# Design review: a minibinder against an archaeal glutaredoxin

## The starting interface

The starting design was a 91-residue minibinder set against a glutaredoxin family protein from a Candidatus Bathyarchaeota archaeon, possibly a single domain of that protein.

Target sequence: METVIVDGTNTKNKVFLYTLSTCGWCKKLRELLSENSVRYEYMELDKATREDQLEAVEELKARKLPVAFPITVINDETVIQGFKKDELVGALGL

Starting binder: MITVDVANVEDDEDYTDVQFIVWRDDEPVALALYIRFPKDASPEKISERKIRDYINYFRKNYGVDFSEEEMRSILAQVFSSTKEVRRINSR

The predicted pose of the binder on its target:
Amino acid sequence: METVIVDGTNTKNKVFLYTLSTCGWCKKLRELLSENSVRYEYMELDKATREDQLEAVEELKARKLPVAFPITVINDETVIQGFKKDELVGALGL
Amino acid sequence: MITVDVANVEDDEDYTDVQFIVWRDDEPVALALYIRFPKDASPEKISERKIRDYINYFRKNYGVDFSEEEMRSILAQVFSSTKEVRRINSR
């Protein structure tokens, strides 16, 4: 799976994002994380291989989530769909 | 069968921008297709000429060919799903 790691000093949580490269809400989410020095990994689904796209969509459907972005996965457990600033700050201890 | 997932909706004062995925059966035809609508647009009011313009736009910019029937179905699904997706992001 093609992903990008954005380094940061805050490594308290494992943070993974499903995004689209042209998504404004995804940009705002990444800005929030960077402003708080959070290390995170993200994929841009629109630039992924077809195999990776299908894998991601199947994961979302298995979790009964709409295929709508951004999606934040915290510690492989907690999933926050959308740019929900208060939830993100709370879940990440920011 | 053509189905659509609306992946992102962004509004400004005059327009709604939508990114969406089109599926034929269980396989994606294209991911993150982009369309911009005036706020007062309605799928029922889209002329035949406008449908052909959308078909040409997707062929040219994304390399995907849609029939007129498919394009009408796609636009109808985009419009109907946009309301739900707007609620995903909070203030």
């Amino acid at each position: 799976m093609e992903t990008v790691i954005v380094d940061g000093t805050n490594t308290k949580n494992k943070v993974f994002l499903y995004t689209l490269s042209t998504c404004g809400w995804c940009k705002k989410l990444r800005e929030l994380l960077s402003e708080n020095s959070v290390r995170y990994e993200y994929m841009e689904l629109d630039k992924a291989t077809r195999e990776d796209q299908l894998e991601a969509v199947e994961e979302l459907k298995a979790r009964k989530l709409p295929v709508a972005f951004p999606i934040t996965v915290i510690n492989d457990e907690t999933v926050i769909q959308g740019f929900k600033k208060d939830e993100l700050v709370g879940a990440l201890g920011l | 069968m053509i189905t659509v997932d609306v992946a992102n909706v962004e509004d400004d004062e005059d327009y709604t921008d939508v990114q969406f995925i089109v599926w034929r059966d269980d396989e994606p035809v294209a991911l993150a297709l982009y369309i911009r609508f005036p706020k007062d647009a309605s799928p029922e009011k889209i002329s035949e000429r406008k449908i052909r313009d959308y078909i040409n736009y997707f062929r040219k910019n994304y390399g995907v060919d849609f029939s007129e029937e498919e394009m009408r179905s796609i636009l109808a699904q985009v419009f109907s799903s946009t309301k739900e997706v707007r609620r995903i992001n909070s203030r």

The binder's first strand lay along the target's Val67 and Phe69 and continued toward Cys23, Gly24 and Trp25. Its second and third strands faced target Leu20, Thr22 and a helical surface running from Asp46 to Val57, while its C-terminal end met Trp25 and Gln81 through Phe83.

All structures and binding changes described here came from computation, and none was checked by experiment. Each step mutated the template, meaning the best design so far, and was compared with it. Mutated residues always belong to the binder.

## The first two strands and the periphery

Step 1 combined Val6Ile/Glu10Val. Val6 had grazed target Val67 and Ala68, while Glu10 had hydrogen-bonded to the Gly24 backbone and rested on Trp25. Predicted affinity fell sharply, and the template was kept. No reliable pose emerged. Valine cannot make glutamate's side-chain hydrogen bond, but the extra bulk at position 6 could also have been responsible.

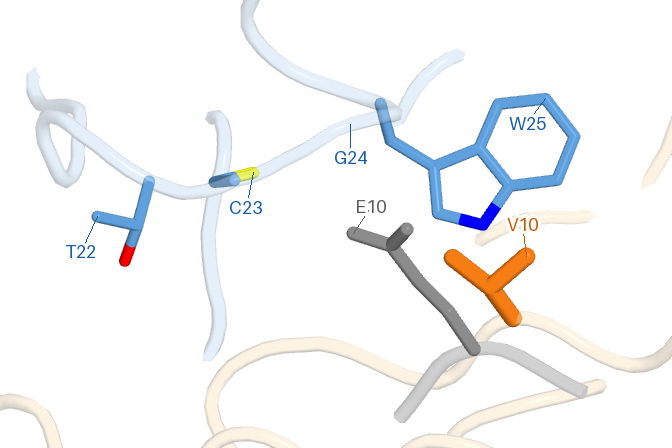
Glu10Val near target Thr22, Cys23, Gly24 and Trp25, with the old side chain gray, the new one orange and target residues blue. Each close-up shows one of several predicted models, with close polar atoms joined by dashes; the discussion ignores those that don't recur across predictions.

Step 2 placed Ser90Pro in the tail, where serine had brushed target Phe83 and Lys84. Computed binding was essentially unchanged, so serine stayed. The proline lay against Trp25 and Phe83, and binder Asn89 gained a hydrogen bond to the Phe69 backbone, yet these additions brought no net benefit.

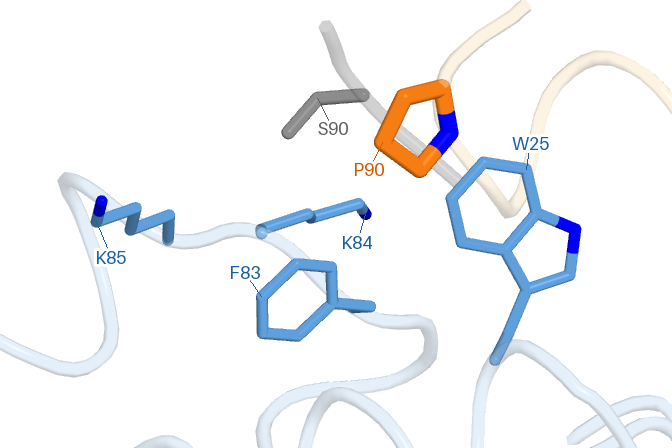
Ser90Pro beside target Trp25, Phe83, Lys84 and Lys85.

Step 3, Lys45Glu, reversed the charge of a loop residue with no lasting target contact. The mutation was computed to be neutral and was not adopted. Glutamate also stayed clear of the target, which probably explains the indifference, although binder Val85 and Ile88 settled against Ala68.

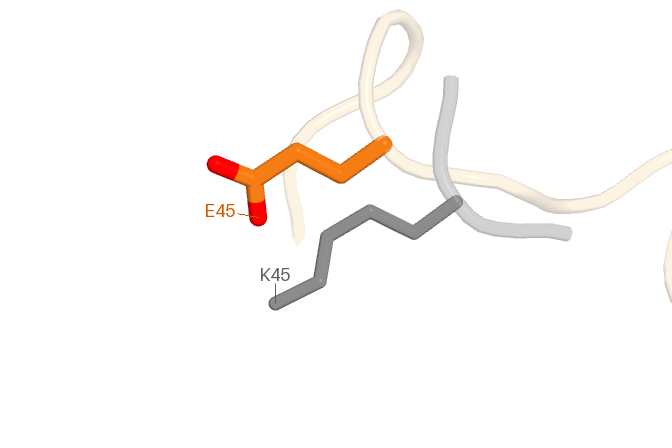
Lys45Glu, with no target residue close enough to draw.

In step 4, Ile21Val shortened a second-strand residue that had only skimmed target Val67. The modelled interface deteriorated severely, and Ile21 was retained. The variant could not be placed with confidence. So light a contact does not explain the loss; isoleucine may instead have supported the binder's own sheet.

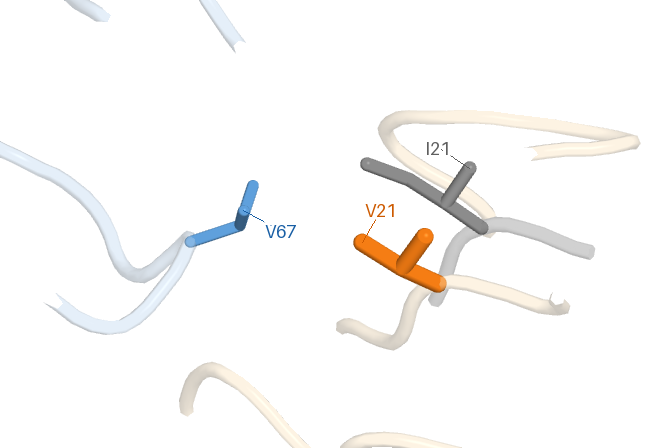
Ile21Val next to target Val67.

Step 5 paired Val6Thr/Asp26Ser, at residues marginally in touch with target Val67 and Ala68, and with Leu54, respectively. Predicted affinity held level, leaving the template in place. Threonine, similar in shape to valine, preserved the same light contacts, while Ser26 had no steady partner.

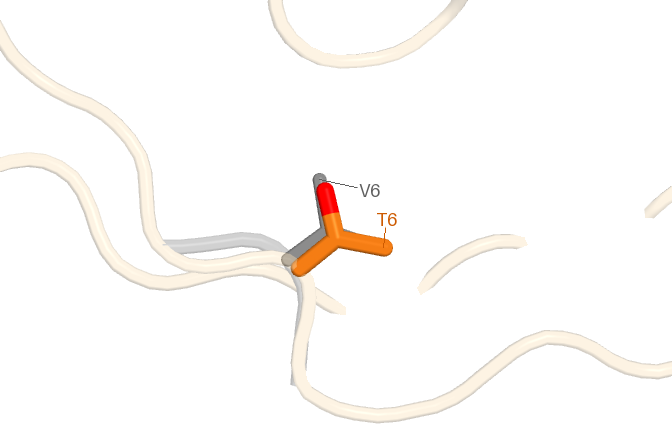
Val6Thr, with no target residue within drawing range.

## The third strand and the second helix

Step 6 introduced Glu27Tyr/Ile88Leu. Glu27 had formed a salt bridge with target Arg50, and Ile88 had leaned on Gln81. The pair was computed to be strongly unfavorable and was discarded. With no dependable pose, the cause remained uncertain, though exchanging a charged partner of Arg50 for a bulky neutral ring was a plausible one.

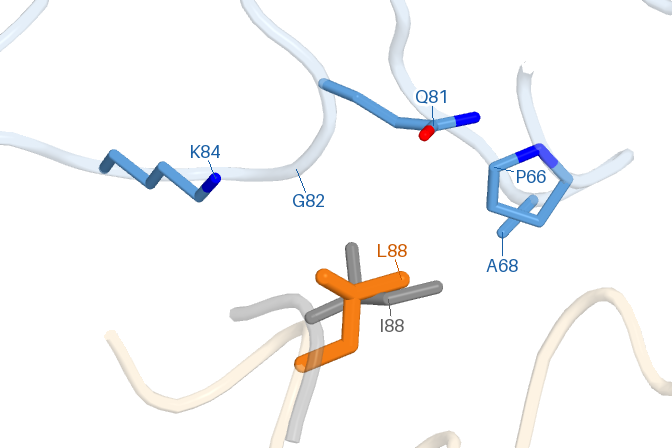
Ile88Leu among target Pro66, Ala68, Gln81, Gly82 and Lys84.

Step 7 made Asn8His/Val85Leu, where Asn8 had sat against target Cys23 and Val85 had just reached Ala68. Computed binding went down, and neither mutation was kept. The binder's placement became uncertain. Both replacements were larger, so crowding at either site was possible.

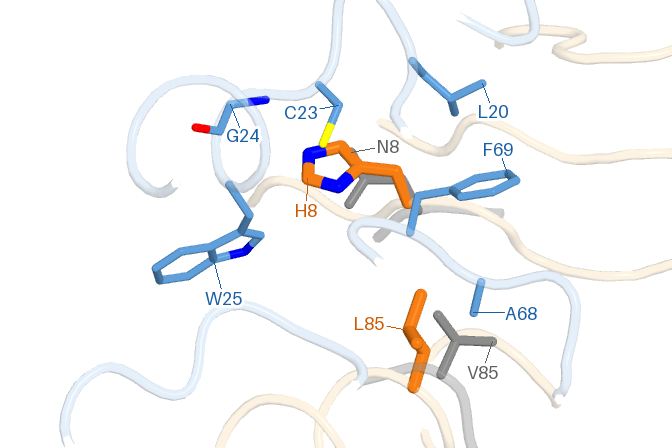
Asn8His/Val85Leu with target Leu20, Cys23, Gly24, Trp25, Ala68 and Phe69.

Step 8 returned to Asn8, on target Cys23, with Asn8Ser/Leu31Phe; Leu31 had been resting on Gln53. The modelled interface improved, and this became the template. Ser8 touched Cys23 and Phe69 only lightly, whereas Phe31 spread across Leu45, Asp46 and Gln53. Binder Ile88 gained Ala68 and Gly82, while Ala32 lost Asp46 and Asn89 lost Gly82. The broad ring plausibly filled the helical surface better, but its effect could not be separated from that of the smaller residue at position 8.

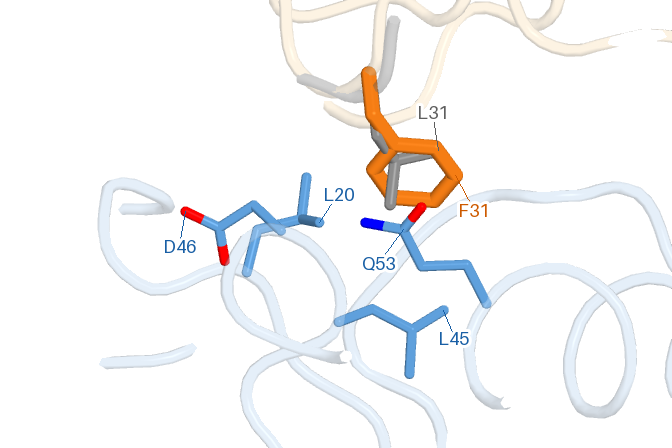
Leu31Phe against target Leu20, Leu45, Asp46 and Gln53.

Step 9 brought in Glu10Met/Pro28Leu. Glu10 had been hydrogen-bonded to the target's Gly24 backbone, and Pro28 had contacted Arg50 and Leu54, with a backbone hydrogen bond to the arginine. Predicted affinity rose, and both mutations were carried forward. Methionine gave up the hydrogen bond but lay along Gly24, Trp25 and Lys28, while Leu28 kept proline's partners. Binder Phe31 also reached Phe69, and Ala32 reached Leu20. Added nonpolar contact may have outweighed the lost bond, though neither mutation was tested alone.

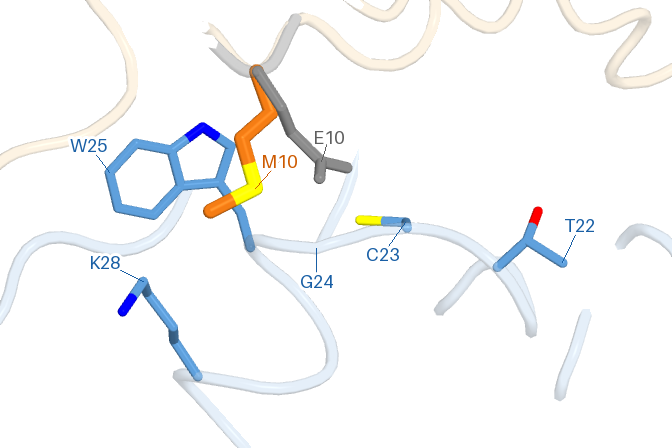
Glu10Met alongside target Thr22, Cys23, Gly24, Trp25 and Lys28.

Step 10 applied Glu84Asp/Ile88Met to the second helix. Glu84 had grazed target Pro66, and Ile88 had covered Ala68, Gln81 and Gly82. Computed binding scarcely moved, so the template stood. Asp84 lost touch with the target, and Met88 traded Gly82 for Pro66, suggesting that this patch could accept another sizeable aliphatic side chain.

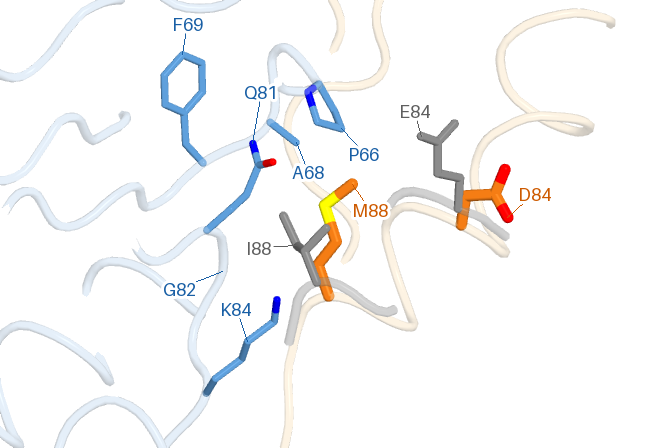
Glu84Asp/Ile88Met near target Pro66, Ala68, Phe69, Gln81, Gly82 and Lys84.

Step 11, Val6Ala/Ile88His, altered the same Ile88 contact together with Val6, at the edge of target Val67 and Ala68. This was predicted to diminish binding greatly and was rejected. Ala6 retained its faint contacts, but His88 merely brushed Gln81, Phe83 and Lys84. A polar ring may have fitted poorly where aliphatic chains had nestled, although alanine could also have weakened the first strand.

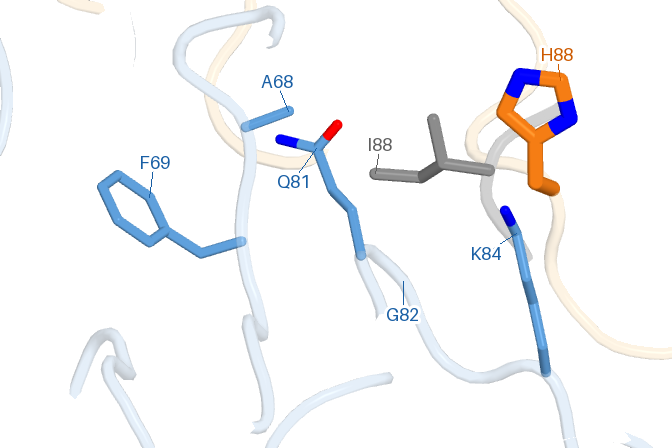
Ile88His near target Ala68, Phe69, Gln81, Gly82 and Lys84.

## Around target Leu20 and Val67

Step 12 was Ala32Gly alone, removing a methyl group that had pressed on target Leu20 and Asp46. The mutation was computed to be favorable and entered the template. Glycine itself hardly met Asp46, but binder Phe31 now contacted Leu20, and Gln19 gained a hydrogen bond to the Thr22 backbone. Removing the methyl probably let these neighbors seat more closely.

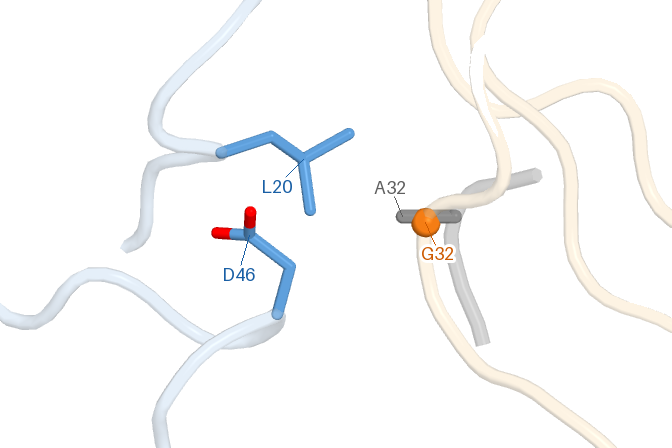
Ala32Gly beside target Leu20 and Asp46.

In step 13, Asp5Glu lengthened an acidic side chain lying on target Val67. Predicted affinity stayed about the same, and Asp5 remained. Glutamate kept that contact. Binder Ile21 gained Val67 and Tyr34 gained Thr22, while Ile88 lost Ala68 and Gly82, shifts that may have offset one another.

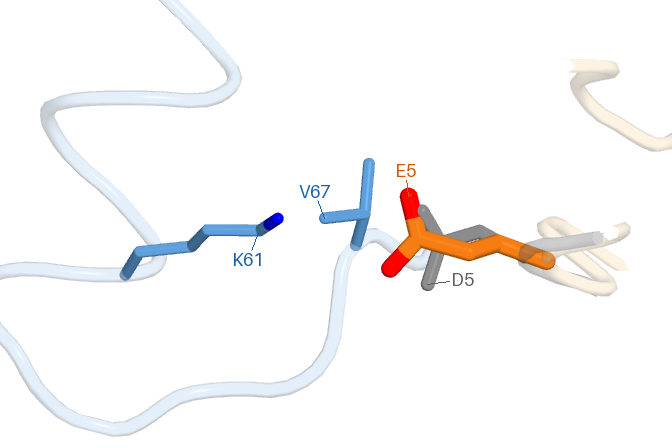
Asp5Glu with target Lys61 and Val67.

Step 14 joined Tyr34Trp/Ile88Gly. Tyr34 had lightly touched target Thr22, and Ile88 still occupied the Ala68, Gln81 and Gly82 patch. Computed binding went down, so the pair was dropped. Trp34 made fuller contact with Thr22, but Gly88 had no steady contact at all. Emptying that patch, with a residue that also tends to destabilize helices, seemed the likelier cause.

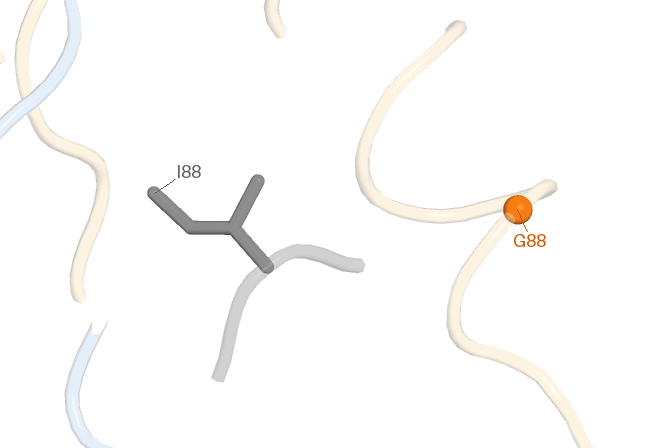
Ile88Gly, with the old binder laid onto the new pose and no target residue near enough to draw.

## Across the target's aromatic residues and helical face

Step 15 tested Met10Leu/Phe31Met. Met10 had lain on target Gly24, Trp25 and Lys28, and Phe31 had by now spanned Leu20, Leu45, Gln53, Val57 and Phe69. The modelled interface deteriorated markedly, and the template was unchanged. Leu10 kept methionine's partners, but Met31 no longer reached Val57 or Phe69. Binder Ile88 also shifted toward Pro66, and Ser90 lost a backbone hydrogen bond with Phe83. The pattern pointed to the missing ring, without excluding a cost from leucine.

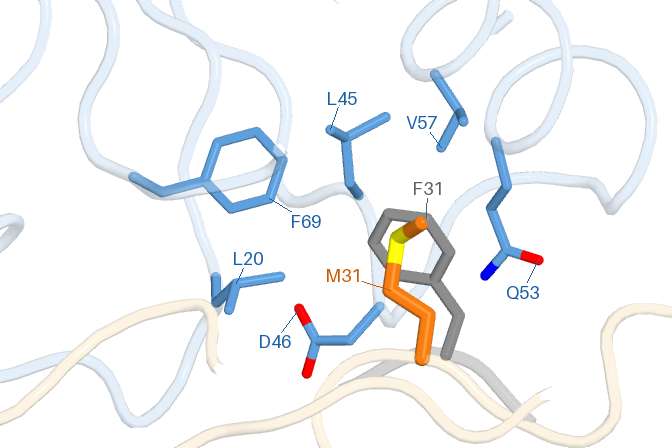
Phe31Met amid target Leu20, Leu45, Asp46, Gln53, Val57 and Phe69.

Step 16 combined Ile88Leu/Arg91Gln. Ile88 had sat on target Ala68, Gln81 and Gly82, while Arg91 had only skirted Lys85 and Asp86. The pair was predicted to boost binding and formed the new template. Leu88 retained just Gln81, but Gln91 settled onto Trp25 and Phe83, and binder Tyr34 onto Thr22. Glutamine may have helped by covering aromatic surface and removing a positive charge near Lys85, though it was not isolated. Leucine's acceptance here cast further suspicion on Glu27Tyr in step 6, albeit in a different template.

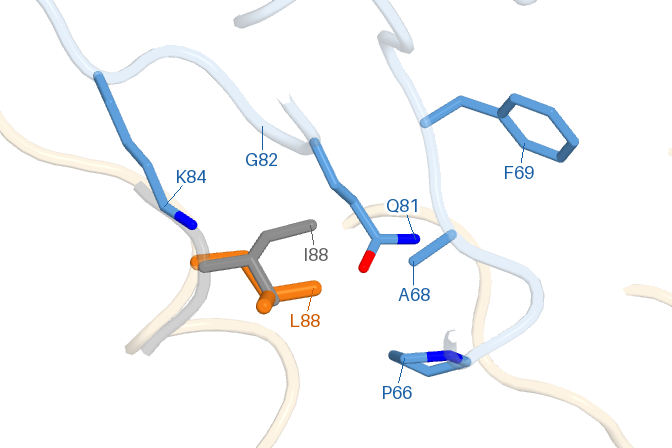
Ile88Leu with target Pro66, Ala68, Phe69, Gln81, Gly82 and Lys84.

Step 17, Asp26Gly/Thr82Ala, changed residues that had no persistent target contact. Computed binding was much as before, and the mutations were set aside. Both replacements likewise stayed off the target, consistent with these positions lying outside the interface.

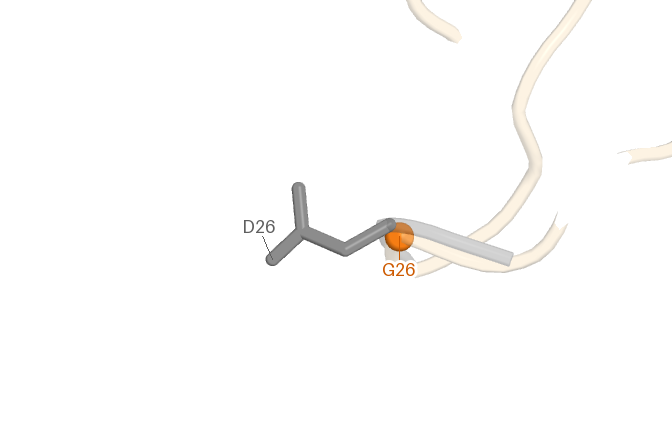
Asp26Gly, with no target residue in drawing distance.

Step 18 made Leu28Ala/Asn89Arg. Leu28 had contacted target Arg50 and Leu54, with its backbone bonded to Arg50; Asn89 had rested on Trp25 and hydrogen-bonded to the Phe83 backbone. Predicted affinity fell steeply, and both original residues were kept. No trustworthy pose was obtained. Alanine offers less nonpolar surface, and arginine would bring length and positive charge close to target Lys84 and Lys85, so either could have been at fault.

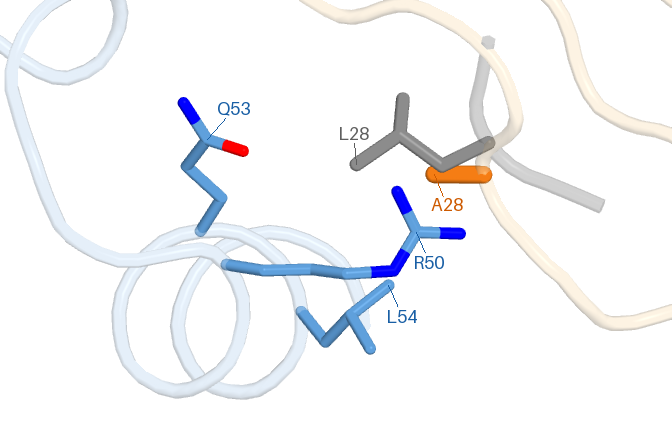
Leu28Ala facing target Arg50, Gln53 and Leu54.

## The resulting complex

The best design was the template from step 16, carrying Asn8Ser/Glu10Met/Pro28Leu/Leu31Phe/Ala32Gly/Ile88Leu/Arg91Gln. Its predicted binding was far better than that of the start, and its interface was modelled with confidence.

Final binder: MITVDVASVMDDEDYTDVQFIVWRDDELVAFGLYIRFPKDASPEKISERKIRDYINYFRKNYGVDFSEEEMRSILAQVFSSTKEVRRLNSQ

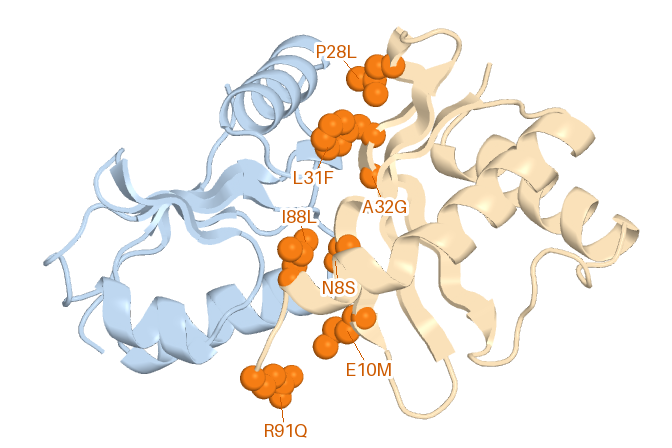
The whole final complex, with the target pale blue, the binder pale orange and side chains that differ from the start as orange spheres.

## What the target wants from a binder

The predictions favored an aromatic ring at binder position 31, reaching target Leu20, Leu45, Gln53, Val57 and Phe69, with glycine beside it at 32. Binder Trp23 and Leu28 covered the adjoining surface at Leu54, and Met10 lay across Gly24, Trp25 and Lys28. Position 88 suited a sizeable aliphatic residue against Gln81, with Asn89 and Gln91 meeting Trp25 and Phe83.

Hydrogen bonds involving the backbone ran through the favored pose: binder Ala7 to target Phe69, Val9 to Trp25, Gln19 to Thr22, Leu28 to Arg50, Asn89 to Phe83, and Ser90 to Phe83 and Lys85. Small serine was accommodated at position 8, while positions 26, 45 and 82 tolerated the substitutions tried.

The clearest predicted liability was shortening Ile21, despite its slight contact. Variants with histidine or glycine at 88, methionine at 31, histidine at 8, valine at 10, tyrosine at 27, alanine at 28 or arginine at 89 were also disfavored. Each of those came with a second mutation, so the predictions argued for caution with them without settling individual blame.